The binder covered a long, mostly helical face of fructose-bisphosphate aldolase from Pseudomonas, where leucines, valines and aromatic rings lay among polar and charged side chains. It was an 80-residue minibinder that met this surface mainly through its second and third helices.

Target sequence: MNTQNRYIPLSTNFTTIPVLVIDTNASLDDLQTSAYQRLQAASDLLETMTCVSLVTTCDKDFTHVTNAAYLLVREGCDLLQLVQQRTMALSRQVAQ

Starting binder sequence: SSEVAAEFRARFARAVETGDREAALEVLRELREFLIEQYSRRLRIIARILSKLAENVGSPESRDQLRRIERFLREAAENL

Modelled complex:
Amino acid sequence: MNTQNRYIPLSTNFTTIPVLVIDTNASLDDLQTSAYQRLQAASDLLETMTCVSLVTTCDKDFTHVTNAAYLLVREGCDLLQLVQQRTMALSRQVAQ
Amino acid sequence: SSEVAAEFRARFARAVETGDREAALEVLRELREFLIEQYSRRLRIIARILSKLAENVGSPESRDQLRRIERFLREAAENL
Repeated sequence: MNTQNRYIPLSTNFTTIPVLVIDTNASLDDLQTSAYQRLQAASDLLETMTCVSLVTTCDKDFTHVTNAAYLLVREGCDLLQLVQQRTMALSRQVAQ
Repeated sequence: SSEVAAEFRARFARAVETGDREAALEVLRELREFLIEQYSRRLRIIARILSKLAENVGSPESRDQLRRIERFLREAAENL
């Protein structure tokens, strides 16, 4: 295995040098679980905003919450892409 | 759910143990279809929540941000 490809940067670094990476040695189950956790957290956070947004009038607070949800969504989607790539690679191995 | 995942694992292990390549490929195809359906549904649920929030926001800047995120999610769901 090429160790240079073990770590794939998350799309949410927004820095000159990526700090946050996905460890591609993680199991398919762990990758799927991590993706689910991020997407569920984002969904729950945004659903809460629909329940409390009537109390707050500050656009800045609203933006802070939606920015946090956006990071979770981007990370979840990065993980889902890797899950799909892993299942496709496994299918190719079985087909050989 | 964890029960569904266990069923896929058991079916795949059985196909590999018996050397049934066609069965193994079928399990993987079904798993991919199941994952695509579950992921697409979750992304669309989040997109729907964002759409609801965008209807209630007065600031054009906040609405534009929510619409960009919503579009990102719908495109991600289409590209699974």

All structures and binding outcomes here were computed, and none was measured. Each mutant was made from the best binder so far, called the template, and compared with it.

## Mutant 1

Against the target, Leu25Tyr/Tyr39Gln/Lys52His was predicted to perform on par with the template. Binder Leu25 had rested on target Ser91, Val94 and Ala95, whereas tyrosine kept only Ala95. Binder Gln39 still lay against target Leu80 and hydrogen-bonded to target Gln32 and Gln84, while the new histidine reached target Thr50. Gains and losses may have cancelled, and the template was retained.

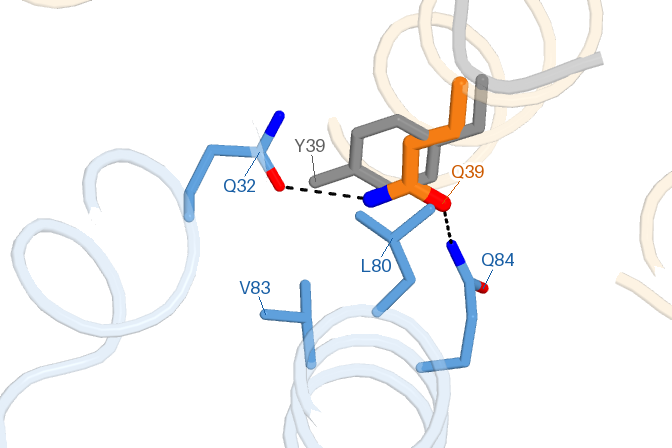
Binder Tyr39Gln near target Gln32, Leu80 and Gln84, with the old side chain gray, the new one orange and target residues blue. Here and below, any dashes link polar atoms that lie close in one sampled model; some don't hold up in repeat predictions, and the text doesn't count them.

## Mutant 2

According to the prediction, Ala24Asp/Tyr39His/Ile69Ala bound far worse than the template. No reliable pose emerged, so only the old contacts offered clues. Aspartate put a charge where alanine had grazed target Val94, histidine replaced a ring lying on target Gln32 and Leu80, and alanine shortened the side chain meeting target Tyr70. Any of these could have contributed.

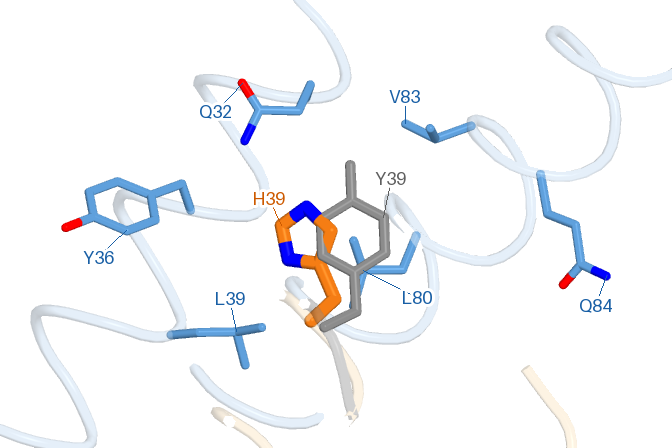
Binder Tyr39His with target Gln32, Tyr36, Leu39 and Leu80.

## Mutant 3

Leu25Met/Leu35Ile appeared strongly detrimental to predicted binding. Binder Leu25 had covered target Ser91, Val94 and Ala95, while binder Leu35 only brushed target Gln32, Val83 and Thr87. Both mutations preserved hydrophobic character, yet the mutant could not be placed with confidence, and the old contacts did not explain so large a drop.

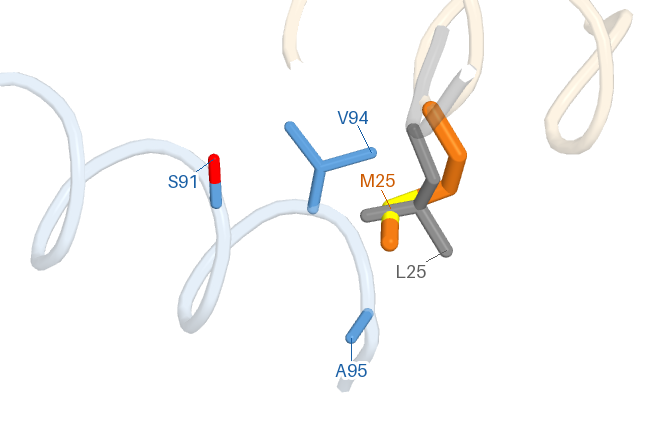
Binder Leu25Met beside target Ser91, Val94 and Ala95.

## Mutant 4

Leu25Tyr/Gln65Glu was predicted to perform far worse than the template, and its pose was uncertain. Binder Gln65 had hydrogen-bonded to target Asn67, and glutamate exchanged its neutral amide for a charged group unable to donate such a bond. Since Leu25Tyr had been tolerated in mutant 1, suspicion fell on Gln65Glu, although the other mutations there might have masked a cost of tyrosine.

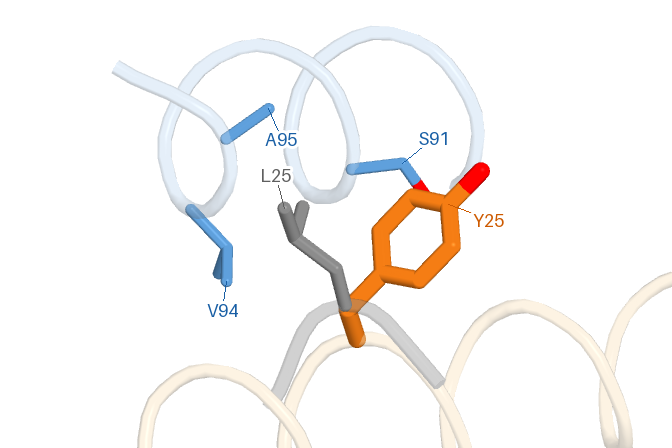
Binder Leu25Tyr beside target Ser91, Val94 and Ala95.

## Mutant 5

The prediction had Leu25Ala/Leu43Asn/Leu50Thr binding far worse than the template, with no dependable pose. Besides shortening position 25, it put polar groups where binder Leu43 had met target Leu39 and Cys77, and where binder Leu50 had met target Leu46. Losing nonpolar surface all along the second helix was a plausible cause.

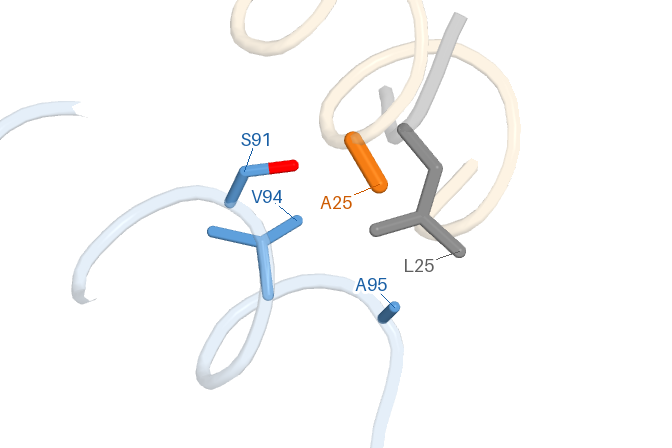
Binder Leu25Ala with target Ser91, Val94 and Ala95.

## Mutant 6

Arg32Lys/Leu50Ile/Leu73Glu appeared detrimental to computed binding. Binder Arg32 had lain along target Thr87 and hydrogen-bonded to target Ser91, but lysine, despite its similar charge, made no lasting contact. Isoleucine still met target Leu46. Glutamate still met target Val73, though a carboxylate beside a nonpolar group may have been costly to strip of water.

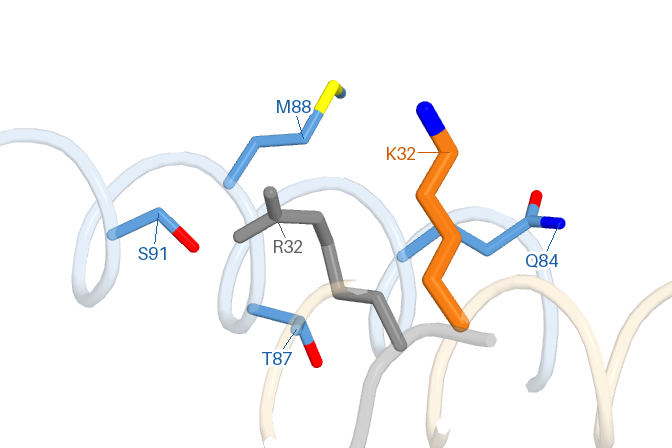
Binder Arg32Lys near target Gln84, Thr87, Met88 and Ser91.

## Mutant 7

Against the target, Arg9Ile/Leu25Asn/Arg42Glu was expected to perform worse than the template. Isoleucine touched target Leu28 and Asp29 but gave up the salt bridge from binder Arg9 to that aspartate. Asparagine kept only target Val94, and glutamate scarcely reached target Gln40, to which binder Arg42 had hydrogen-bonded. Binder Arg32 also lost its bond to target Ser91, so the cost was probably spread over several sites.

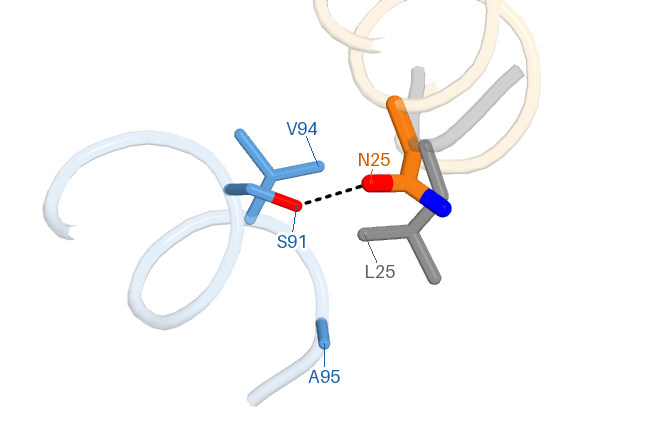
Binder Leu25Asn next to target Ser91, Val94 and Ala95.

## Mutant 8

According to the prediction, Leu31Tyr/Leu35Thr/Asn56Arg bound better than the template. Binder Leu31 and Asn56 had made no steady contact with the target. The larger Tyr31 lay against target Leu28 and Thr87 and hydrogen-bonded to target Gln32, while binder Arg56 rested on target Thr50 and bonded to its backbone. Threonine at 35 remained marginal, as leucine had been.

Longer side chains with polar tips seemed to have recruited unused surface, although no mutation was tested alone. All three were carried forward in the new template.

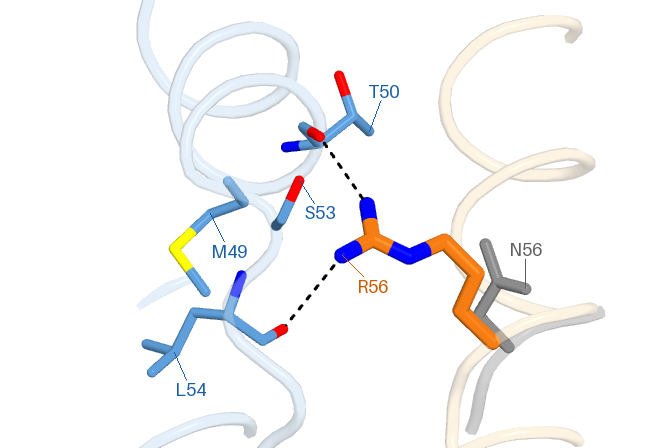
Binder Asn56Arg near target Met49, Thr50, Ser53 and Leu54.

## Mutant 9

Leu25Ala/Ser40Ala appeared detrimental to predicted binding. Alanine at 25 still touched target Val94 and Ala95 but no longer reached target Ser91. Binder position 40 had no steady target contact before or after, which made the shortened leucine the likelier cause.

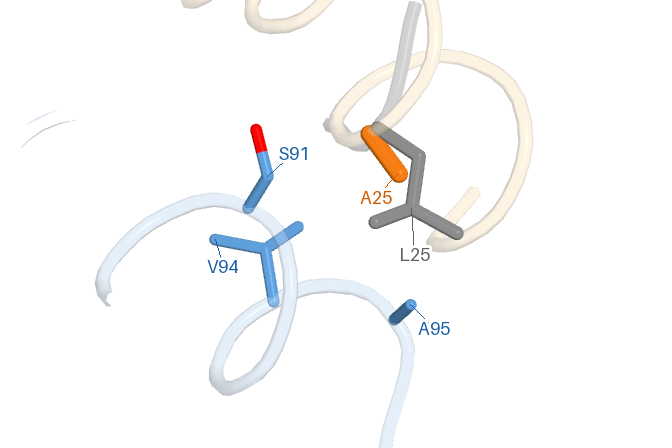
Binder Leu25Ala facing target Ser91, Val94 and Ala95.

## Mutant 10

Leu28Met/Leu50Phe/Leu73Met was predicted to perform far worse than the template. Each new side chain kept its predecessor's contacts, with binder Met28 adding target Val94 and binder Phe50 adding target Thr66. However, binder Phe12 and Arg21 no longer lay against target Val94, and binder Arg32 lost its bond to target Ser91. The replacements may have crowded their neighbors, though the contacts hardly accounted for the size of the loss.

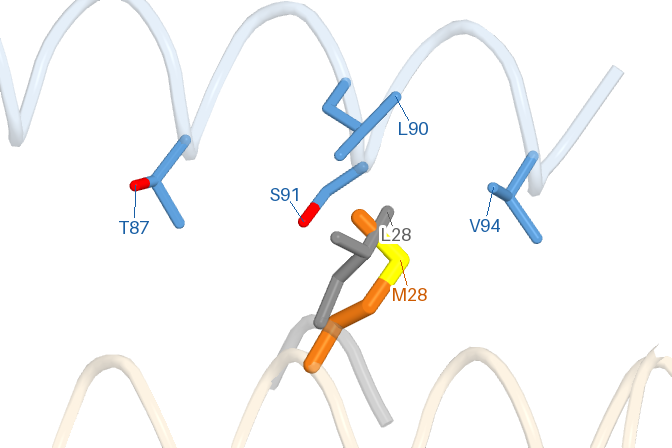
Binder Leu28Met among target Thr87, Leu90, Ser91 and Val94.

## Mutant 11

In the prediction, Arg32Gly/Tyr39Leu/Ile49Tyr bound about as well as the template. Glycine gave up the arginine's hold on target Thr87 and Ser91, though binder Arg29 now reached Ser91. Leucine lost the tyrosine's hydrogen bond to the target Gln32 backbone but nestled among target Ala35, Tyr36, Leu39 and Leu80. Binder Tyr49 extended from target Leu46 to Glu47 and Thr50. The added packing may have offset the lost bonds, and the template stayed.

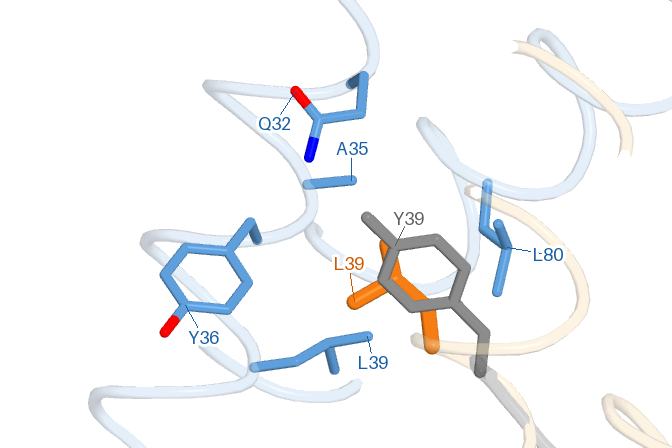
Binder Tyr39Leu among target Gln32, Ala35, Tyr36, Leu39 and Leu80.

## Mutant 12

Arg42Trp/Leu80Met appeared inconsequential for computed binding and was not kept. Binder Arg42 had rested on target Tyr36 in this template, and tryptophan spread further, over target Leu39, Gln40 and Ser43. Methionine simply preserved the contact with target Leu80. The site evidently had room for a large ring, but wider contact brought no clear benefit.

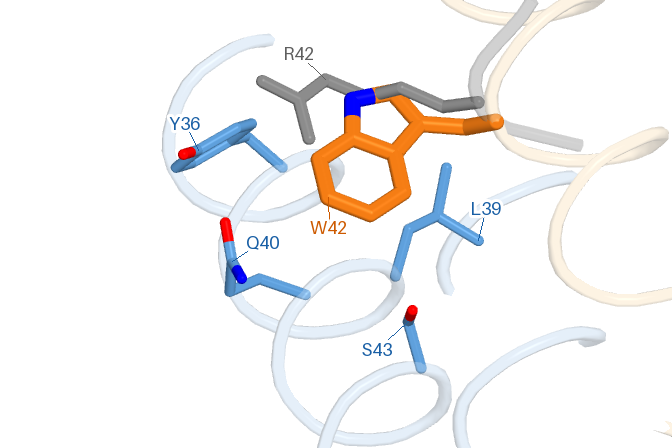
Binder Arg42Trp against target Tyr36, Leu39, Gln40 and Ser43.

## Mutant 13

Against the target, Leu25Arg/Ile49Tyr was predicted to perform worse than the template. Binder Tyr49 made the same wider contacts as in mutant 11, while arginine at 25 kept target Val94 and Ala95 but lost Ser91. Binder Arg32 also lost its bond to that serine, and binder Arg56 no longer rested on target Thr50. A charge on the largely nonpolar patch was the likelier problem, though tyrosine could not be cleared.

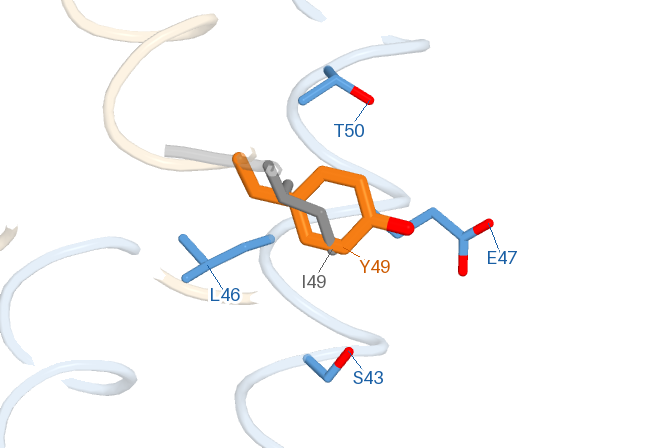
Binder Ile49Tyr with target Ser43, Leu46, Glu47 and Thr50.

## Mutant 14

According to the prediction, Ser62Glu/Ile69Tyr bound better than the template. Binder Tyr69 kept the isoleucine's contact with target Tyr70 and added a hydrogen bond to target Asn67, while binder Leu73 now also met that target ring. Binder Glu62 traded the serine's contact with target Phe62 for a hydrogen bond to target Thr63. It also sat against the like-charged target Asp59, to which binder Ser59 lost a hydrogen bond.

The new interactions apparently outweighed any repulsion, but the credit could not be divided. Both mutations entered the template.

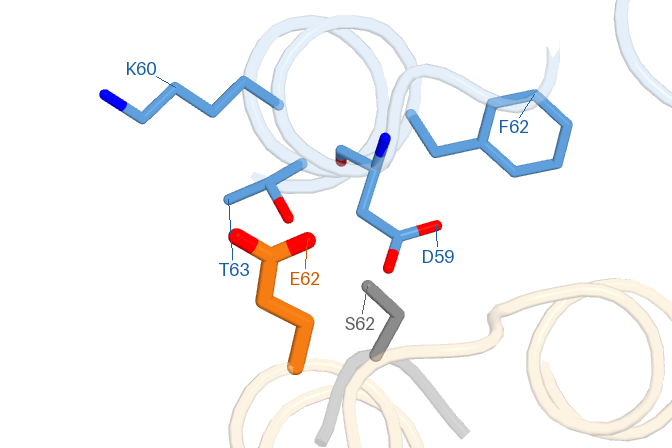
Binder Ser62Glu near target Asp59, Lys60, Phe62 and Thr63.

## Mutant 15

Leu28Thr/Tyr39Val/Arg42Tyr appeared highly detrimental to predicted binding and gave no trustworthy pose. Binder Leu28 had lain on target Leu90 and Ser91. Binder Tyr39 had bonded to target Gln32 amid target Tyr36, Leu39 and Leu80, and binder Arg42 had bonded to target Gln40. Since tryptophan had been tolerated at 42, threonine and valine were the more natural suspects, both being short, beta-branched and less suited to a helix.

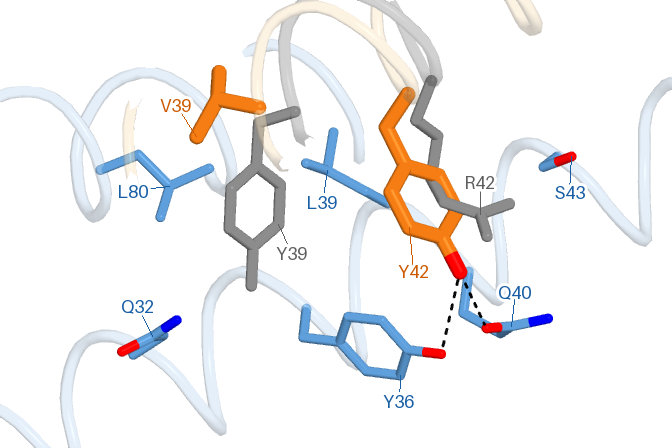
Binder Arg42Tyr and Tyr39Val with target Gln32, Tyr36, Leu39, Gln40 and Leu80.

## Mutant 16

Tyr39Asn/Arg42Met/Arg68Asp was expected to perform on par with the template. Asparagine retained a hydrogen bond to target Gln32 and contact with target Leu80. Methionine gave up the bond to target Gln40 but lay on target Tyr36 and Leu39, and binder position 68 stayed clear of the target. Binder Tyr31 and Thr35 lost their bonds to target Gln32, with Thr35 turning to target Gln84. This polar region seemed able to rearrange at little cost, and the template was unchanged.

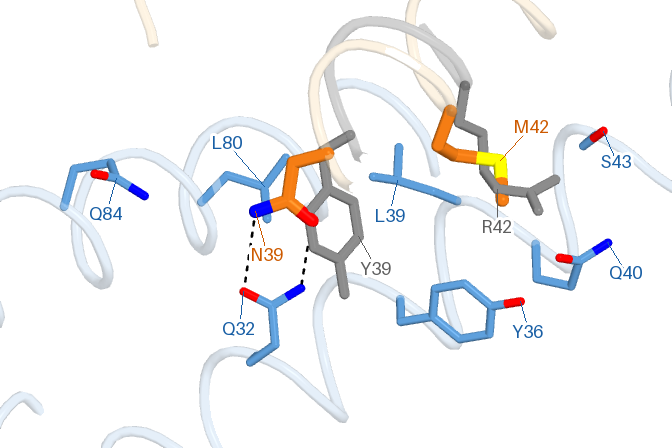
Binder Tyr39Asn and Arg42Met with target Gln32, Tyr36, Leu39, Gln40, Leu80 and Gln84.

## What this target wants

The best design was mutant 14, carrying Leu31Tyr/Leu35Thr/Asn56Arg/Ser62Glu/Ile69Tyr. It had a confidently modelled interface and was predicted to bind far better than the starting binder.

Final binder sequence: SSEVAAEFRARFARAVETGDREAALEVLREYREFTIEQYSRRLRIIARILSKLAERVGSPEERDQLRRYERFLREAAENL

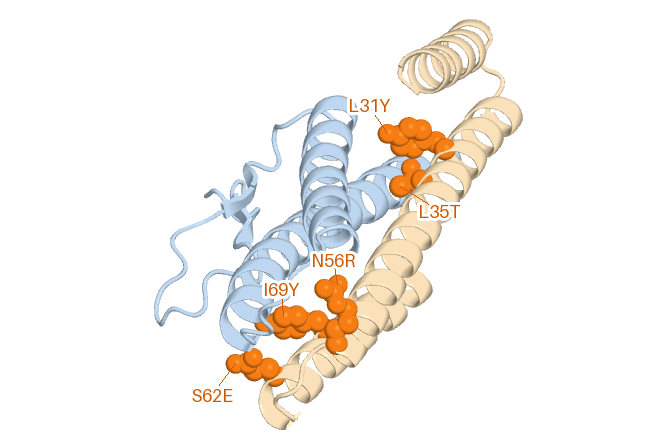
The final complex, with the target pale blue, the binder pale orange and side chains that differ from the start as orange spheres.

The predictions favored keeping the binder's leucines: Leu25 and Leu28 on the target patch from Leu90 to Ala95, Leu43 on target Leu39 and Cys77, Leu50 on target Leu46, and Leu73 on target Tyr70 and Val73. No mutant that replaced one improved, even with another hydrophobic residue, although these mutations always came with others.

Around that core, the predictions favored side chains that could both pack and hydrogen-bond: binder Tyr31 toward target Gln32, Tyr69 toward target Asn67 and Tyr70, and Glu62 toward target Thr63. Binder Thr35 and Arg56 came with the first gain, though Arg56 showed no steady contact in the final model. Binder Arg9, Arg32 and Gln65 seemed worth retaining for their bonds to target Asp29, Ser91 and Asn67, although one mutant lost Arg32 without a net cost.

Binder positions 39 and 42 were more permissive, accepting glutamine, leucine or asparagine at the former and tryptophan or methionine at the latter, though not every substitute fared as well. The predictions argued most consistently against shrinking the interface leucines or putting charge in their place, and additional contacts alone did not ensure a better design.